# Substitutions in a minibinder against TfoX

The target is competence protein TfoX from Anaerolineae, possibly a single domain of it.

Target sequence: MGTKGDKLTDASAASAEKLQGSLSHLGDIRIRKMFGGHGVFNEDKMFALVDSEGGIFFKADNTNKKLFEEAGSSKHSKMPYYQVPDEVLGDENILKKWAQASILVSSNTK

Starting binder sequence: QSEKTVQAIVNLVKKNPKVKRALKREARKAGFKTESDSDIYQASFLLIANAKTKQEKKWKKKLLKILEAN

This is the structural model for those sequences.
């Protein structure tokens, strides 16, 4: 019996796995592959999604969407998920703070 | 998030056996359920983000219409 996925070969999986590793200290971060992309969950609430091309989007509402808008990020379609800027993805401390805000949003909404 | 929007998305999925089956199949492969309204709502965003087949794109269009209406 082989190990779980000897190597991830798609951009969505690579981005999701990297995000999970970067945020592991926030709690139980679970990745769920669906339709070629990934949902990223904490406490069974999706706070992030990764699209099939590896783009990372965090859940936002009126409490945190200004962070994304001021950074020039846009919504994915009409969904309440905004692209995480590269400079945030490259700074673990900032990434953690933005993720915590999105986790809070997900815990207070459906 | 508007509760009206959540309910409309959930209702569309529950009324469409093909969409419901597709979401259930993907969720089961990923190791979770789509039994609650919250689960259905969350899974629908992954369909919207990654629709590839003609059928998935048709459902994405309907889901986006609901999001636009609110």
């Amino acid at each position: 019996m082989g190990t779980k996925g000897d190597k991830l070969t798609d951009a969505s999986a690579a981005s999701a796995e990297k995000l999970q590793g970067s945020l592991s200290h926030l709690g139980d971060i679970r990745i769920r592959k669906m339709f070629g992309g990934h949902g990223v969950f904490n406490e069974d609430k999706m706070f992030a999604l990764v699209d099939s091309e590896g783009g990372i989007f965090f859940k936002a509402d009126n409490t945190n969407k200004k962070l994304f808008e001021e950074a020039g990020s846009s919504k994915h379609s009409k969904m309440p998920y905004y692209q995480v800027p590269d400079e945030v993805l490259g700074d673990e401390n900032i990434l953690k703070k933005w993720a915590q805000a999105s986790i809070l949003v997900s815990s207070n909404t459906k | 998030q508007s509760e009206k929007t959540v309910q409309a998305i959930v209702n569309l999925v529950k009324k469409n056996p093909k969409v419901k089956r597709a979401l259930k199949r993907e969720a089961r492969k990923a190791g979770f359920k789509t039994e609650s309204d919250s689960d259905i709502y969350q899974a629908s965003f992954l369909l919207i983000a990654n629709a590839k087949t003609k059928q998935e794109k048709k459902w994405k269009k309907k889901l986006l219409k609901i999001l636009e209406a609110n």

All structures and binding outcomes described here are computational predictions, and none comes from an experiment.

## F45M

Binder F45, in helix 3, rests against target M46, M79, P80 and Y81. What happens when a flexible methionine replaces the ring?

Prediction: The modelled interface improves, and this design becomes the parent sequence. M45 keeps target M79 and Y81 but gives up the other contacts. Elsewhere, binder Q1 gains a hydrogen bond to the target K78 backbone, and binder L64 reaches target S77. A slimmer hydrophobic side chain may let the two proteins settle together more easily.

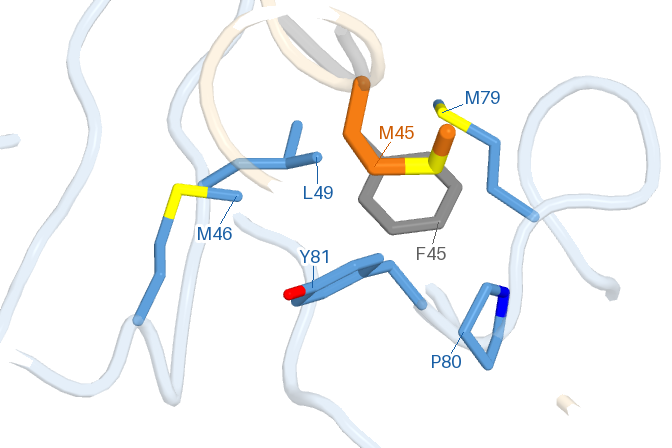
F45M near target M46, M79, P80 and Y81, with the old side chain gray, the new one orange and target residues blue. Only one of the repeated predictions is pictured each time, with dashes for its possible hydrogen bonds; the text counts only contacts that most of the models share.

## V19L

Binder V19, in helix 2, has no consistent contact with the target. Does a longer leucine matter here?

Prediction: The substitution is predicted to be neutral, and the parent sequence stays. L19 also remains out of reach, which probably explains the indifference.

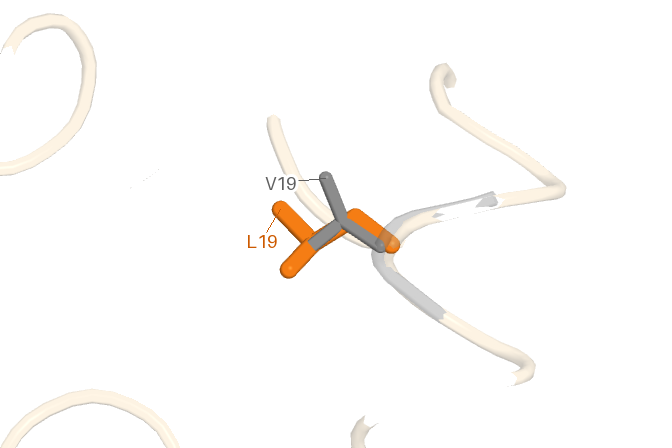
V19L, with no target residue close enough to draw.

## E26Q

Binder E26, in helix 2, lies against target M34 and F35 and hydrogen-bonds to the F35 backbone. What does removing its charge do?

Prediction: The design scores level with the parent sequence and is not kept. Q26 makes the same contacts, hydrogen bond included, suggesting that shape and polarity count for more than charge.

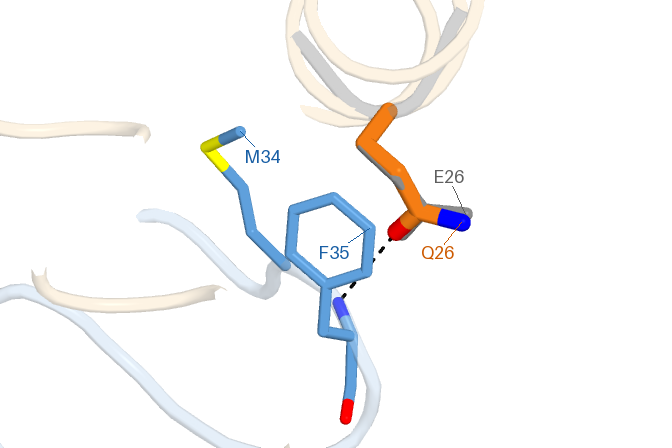
E26Q beside target M34 and F35.

## Q42D

Binder Q42, in helix 3, touches target M46 and hydrogen-bonds to its backbone. How does a shorter, acidic residue compare?

Prediction: The effect is predicted to be neutral, leaving the parent sequence in place. D42 still touches target M46 but loses the hydrogen bond, and the links from binder Q1 and L64 to target K78 and S77 disappear. None of these appears essential.

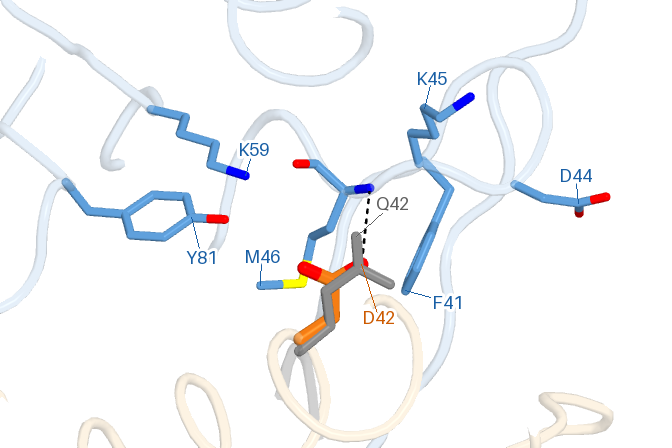
Q42D near target D44, K45 and M46.

## M45W

Binder M45 sits against target M79 and Y81. What follows from putting tryptophan there?

Prediction: The substitution is predicted to be strongly deleterious and is dropped. The binder has no reliable placement on the target. With methionine ahead of phenylalanine and tryptophan far behind, the likely explanation is limited room for rigid bulk.

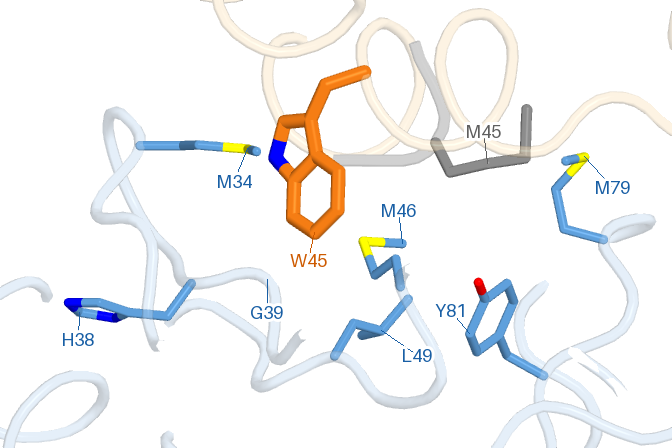
M45W among target M46, L49, M79 and Y81.

## E26Q + Q42D + K62E

Binder E26 engages target M34 and F35, binder Q42 engages target M46, and binder K62, in helix 4, has no lasting contact. How do three charge changes combine?

Prediction: The modelled interface is about as good as before, so the parent sequence stays. Q26 preserves its contacts, D42 this time retains the backbone hydrogen bond, and E62 stays clear of the target. Binder A49 gains target H76 while binder L64 loses target S77. These charges seem to matter little, at least together.

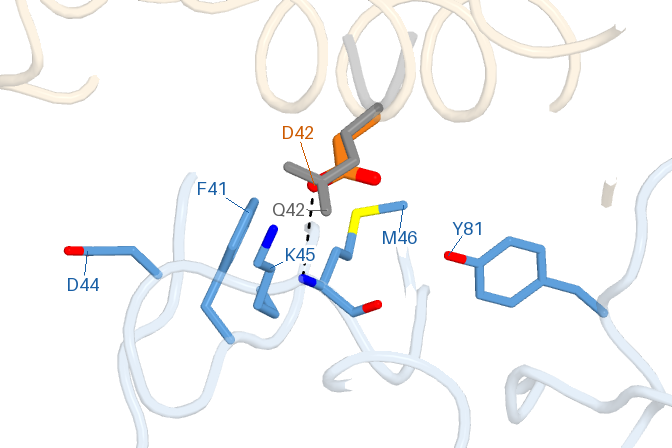
Q42D in the triple substitution, near target D44, K45 and M46.

## L67F

Binder L67, in helix 4, leans on target K78 and M79. What difference does an aromatic ring make?

Prediction: The design scores about the same and is not adopted. F67 touches the same loop residues, and binder A49 picks up target H76. Either hydrophobic side chain can apparently cover this patch.

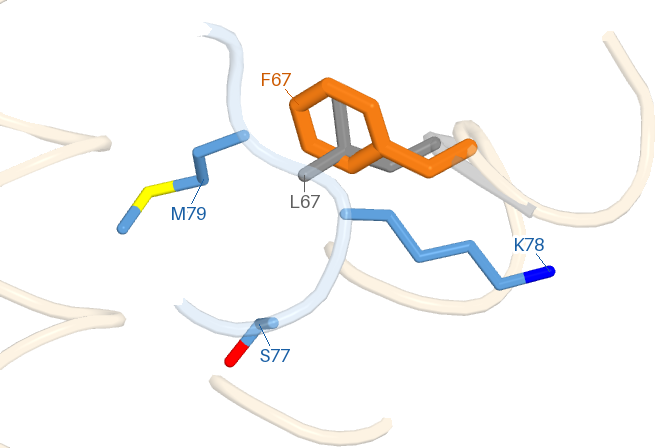
L67F beside target S77, K78 and M79.

## E26R + M45K + L46V

Binder E26 meets target M34 and F35, and binder M45 meets target M79 and Y81. Binder L46, in helix 3, contacts target M34, G39 and M46. What comes of two positive charges and a shorter hydrophobic residue?

Prediction: Together they are predicted to impair binding severely, and they are discarded. No dependable binding arrangement emerges. Lysine may bring charge into a nonpolar patch and valine may leave a gap, but the three effects cannot be separated.

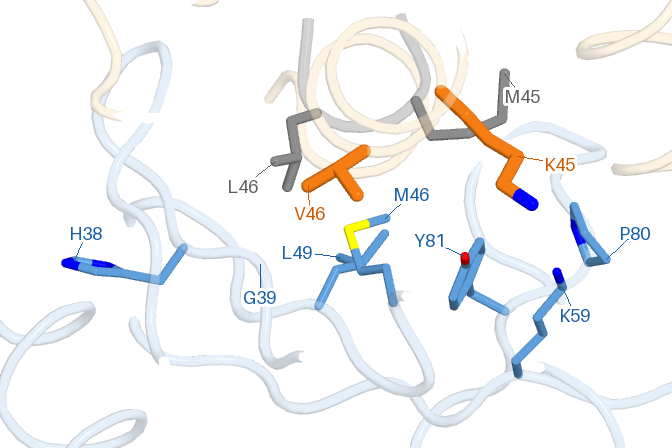
L46V and M45K overlaid on the parent pose, near target G39, M46, L49 and Y81.

## N50D

Binder N50, in helix 3, touches target F35 and D51 and hydrogen-bonds to the target S52 backbone. How does the similarly shaped aspartate fare?

Prediction: It is predicted to destabilize the complex greatly and is rejected. The binder's position becomes uncertain. Aspartate cannot donate a hydrogen bond as asparagine can, and its charge may repel target D51.

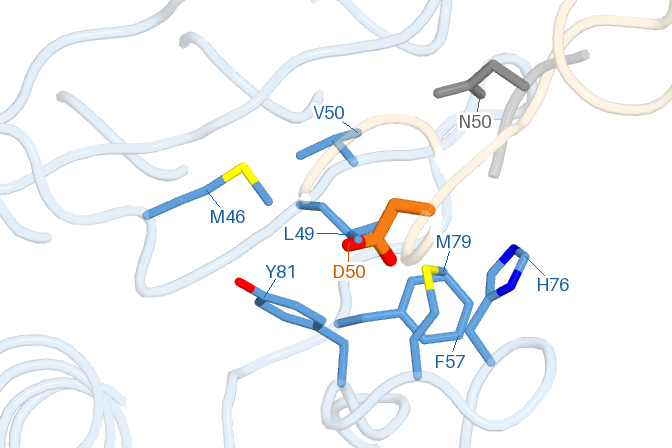
N50D overlaid on the parent pose, near target L49, V50 and H76.

## E26R + L46A + N50Y

Binder E26 and N50 both touch target F35, while binder L46 lies against target M34, G39 and M46. What if the first two grow and the leucine shrinks?

Prediction: The design scores far below the parent sequence, which remains. No trustworthy pose is found. Alanine removes hydrophobic surface, and the larger residues may disrupt backbone hydrogen bonds, though no single cause is isolated.

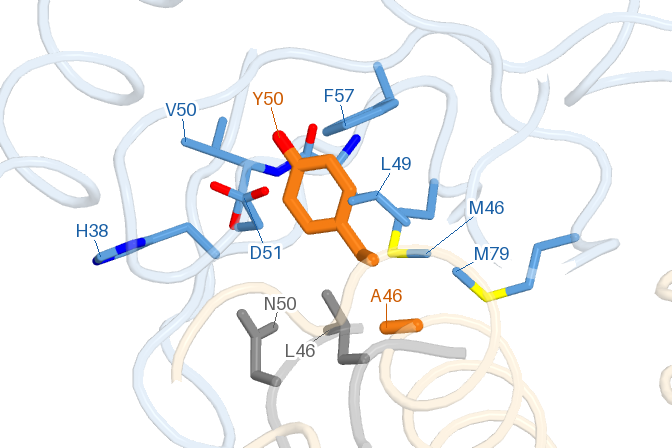
N50Y and L46A overlaid on the parent pose, near target H38, M46, L49 and D51.

## L64H

Binder L64, in helix 4, touches target S77. What changes with a polar histidine?

Prediction: The substitution is predicted to be neutral and is not carried forward. H64 keeps that contact, hydrogen-bonds to the target S77 backbone and reaches target K78, while binder A49 meets target H76. The new bond may merely replace one with water.

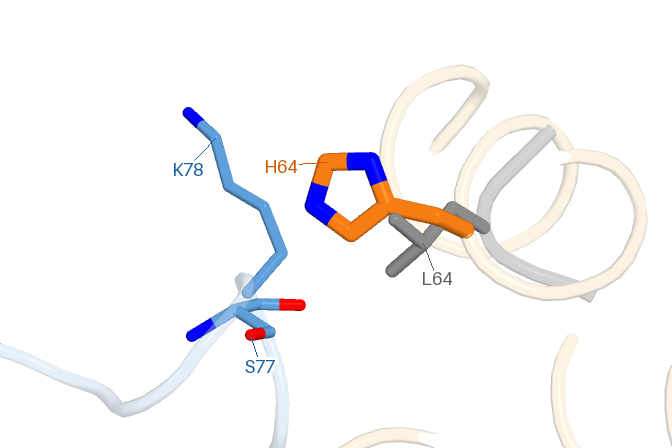
L64H beside target S77 and K78.

## A22I + L23I + E26L

In helix 2, binder A22 grazes target F35, L23 rests on it, and E26 contacts both it and target M34, with a hydrogen bond to the F35 backbone. How does a more hydrophobic face perform?

Prediction: The modelled interface deteriorates sharply, and the parent sequence stays. The model cannot place the binder with confidence. Leucine cannot make the side-chain hydrogen bond, and the branched isoleucines may fit the helix poorly; either could contribute.

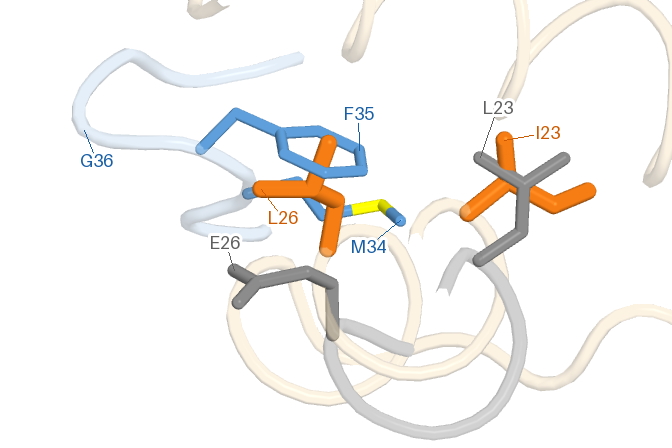
E26L and L23I overlaid on the parent pose, near target M34, F35 and G36.

## Q1Y + L47I + K52R

Binder Q1, at the chain's start, touches target P80 and hydrogen-bonds to the target K78 backbone. Binder L47, in helix 3, contacts target F35, and binder loop residue K52 brushes target S52. What do these substitutions do together?

Prediction: They are predicted to be highly deleterious and are dropped. Yet Y1 and I47 keep their contacts, and R52 now skims target F35 and G36. Binder Q42 even gains a hydrogen bond to the target D44 backbone, and binder L64 reaches target K78. The contacts do not explain the decline.

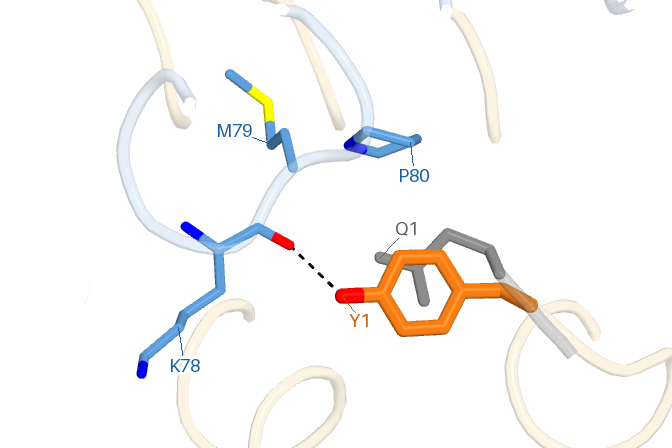
Q1Y beside target K78, M79 and P80.

## E3D + E26K + L46A

Binder E3, in helix 1, only just reaches target K110. Binder E26 engages target M34 and F35, and binder L46 meets target M34, G39 and M46. What results from two shorter side chains and a charge reversal?

Prediction: The design scores far below the parent sequence and is set aside. D3 remains marginal, K26 loses target M34 and the hydrogen bond, and A46 touches only target M34 and F35. Binder A43 and L64 also lose their contacts. Thinner packing in the middle of the interface is a plausible cause.

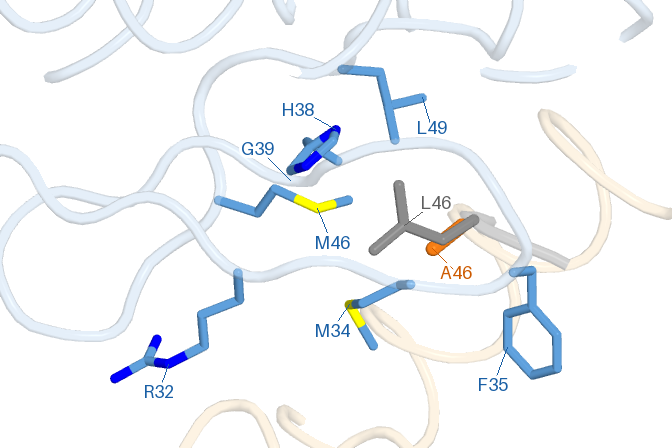
L46A near target M34, F35, G39 and M46.

## S38T

Binder S38, in helix 3, lightly touches target K45. What does an extra methyl group do?

Prediction: The effect is predicted to be neutral, so the parent sequence stands. T38 meets target K45 more fully, and binder Q42 gains contact with that lysine and a hydrogen bond to the target D44 backbone. There seems to be room for a small addition, but little reward.

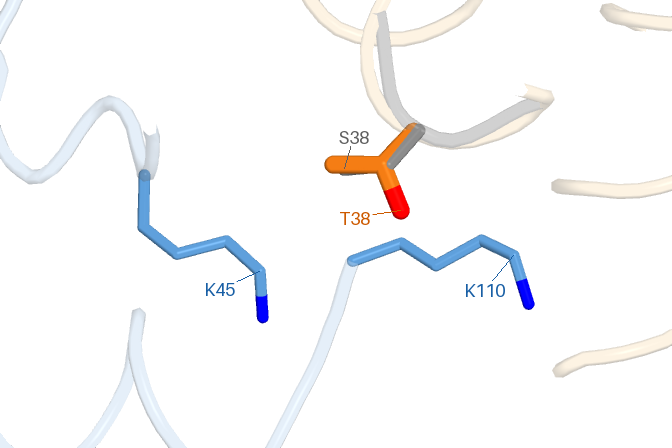
S38T near target K45 and K110.

## A22D + E26K + E68D

Binder A22 grazes target F35, and binder E26 engages target M34 and F35. Binder E68, in helix 4, lies against target K78. How does rearranging charge at these sites play out?

Prediction: The combination is predicted to impair binding and is not kept. D22 makes no persistent contact, K26 again loses target M34 and the hydrogen bond, and D68 hardly reaches target K78. Binder A30 shifts from target R32 to M34. Several weakened contacts may add up.

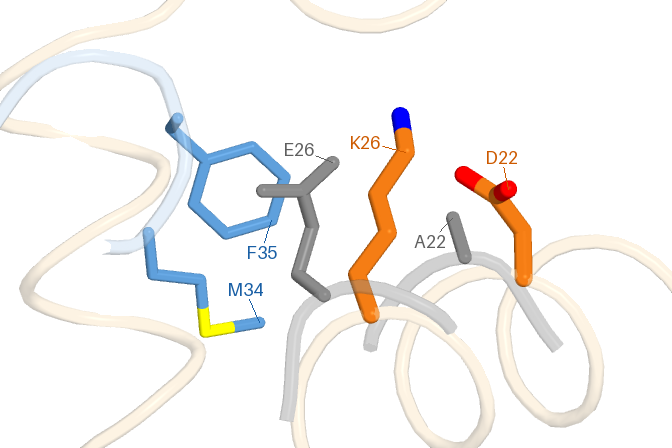
E26K and A22D beside target M34 and F35.

## L47V

Binder L47 lies against target F35. How much does a smaller, branched hydrophobic residue change things?

Prediction: The modelled interface deteriorates greatly, and leucine stays. V47 still touches target F35, although binder Q1 loses its hydrogen bond to target K78. That bond was dispensable in Q42D, so the contacts explain little. Branching close to the backbone may suit this helix poorly, which would also fit the design containing L47I.

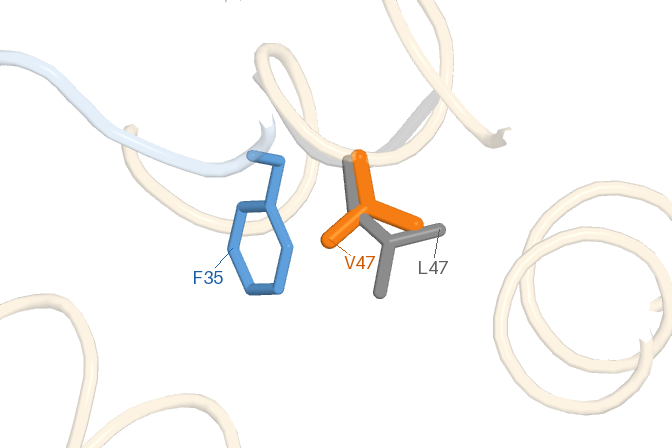
L47V beside target F35.

## E26Q + E35F + D39L

Binder E26 engages target M34 and F35. Binder E35, in a loop, and D39, in helix 3, have no regular target contact. What happens when all three acids are replaced?

Prediction: The combination is predicted to be beneficial and becomes the parent sequence. Q26 keeps its contacts, the binder's new F35 stays off the target, and L39 brushes target M34. Binder A30 gains target M34 and a backbone hydrogen bond to target R32, and binder A49 gains target H76, while binder A43 loses target M34. Since E26Q alone is neutral, the other substitutions probably contribute, perhaps by reshaping the binder locally.

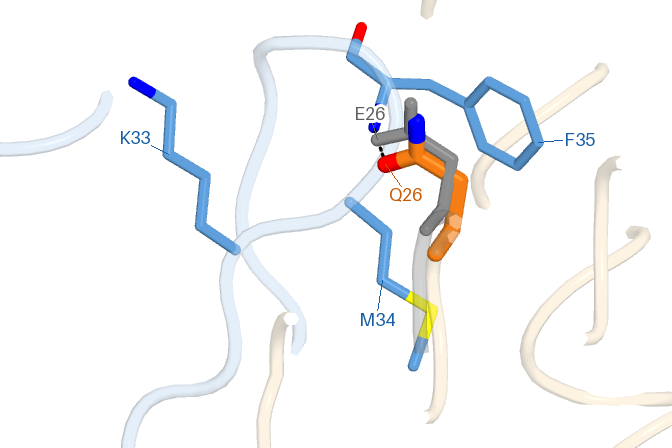
E26Q in the triple substitution, beside target K33, M34 and F35.

## S38L

In the current parent sequence, binder S38 lightly touches target K45 and K110. What does leucine do between these lysines?

Prediction: It is predicted to destabilize the complex severely and is rejected. No convincing pose remains. Threonine was tolerated in the previous parent, so leucine may be too large or too nonpolar.

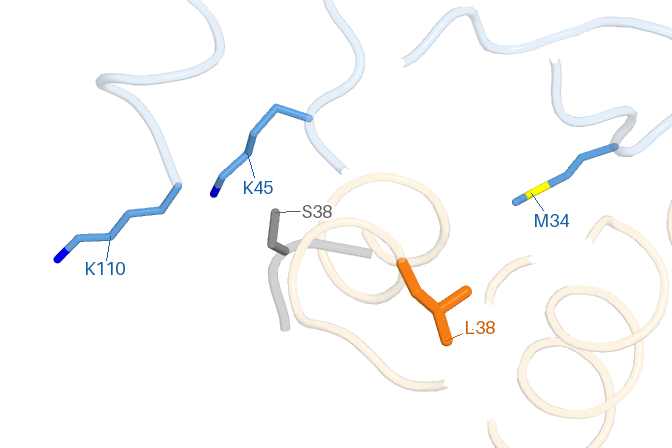
S38L overlaid on the parent pose, near target M34, K45 and K110.

## The final design

The best design carries E26Q + E35F + D39L + F45M. It scores far above the starting binder, and its interface is predicted with confidence.

Final binder sequence: QSEKTVQAIVNLVKKNPKVKRALKRQARKAGFKTFSDSLIYQASMLLIANAKTKQEKKWKKKLLKILEAN

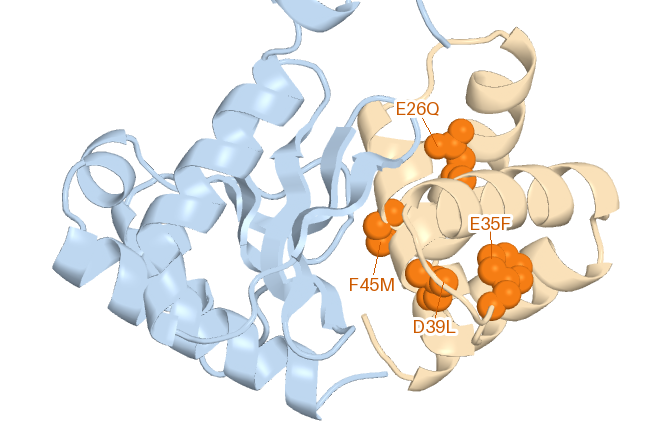
The final complex, with the target pale blue, the binder pale orange and the substituted side chains as orange spheres.

## What this target wants from a binder

The predictions favor hydrophobic side chains of well-matched size along binder helix 3. Methionine at 45 suits target M79 and Y81 better than phenylalanine or tryptophan. Leucine at 47 suits target F35. Leucine at 46 covers target M34, H38, G39 and M46, although it was only ever shortened alongside other substitutions.

Polar groups are favored where they meet the target backbone: glutamine or glutamate at binder 26 for target F35, and neutral asparagine at binder 50 for target S52. Around these, binder L23 and E56 flank target F35, binder A30 and F32 meet target R32 and M34, and binder I48 and L67 cover target M79. Phenylalanine at binder 35 and leucine at 39 are favored as a set with Q26. Binder positions 19, 42, 64 and 67 tolerate the alternatives tried.

The predictions argue against tryptophan at binder 45, valine at 47, aspartate at 50 and leucine at 38, where a small polar residue fits. Every design with a positive charge at binder 26 or a shorter residue at 46 also scores lower, though always with other substitutions present.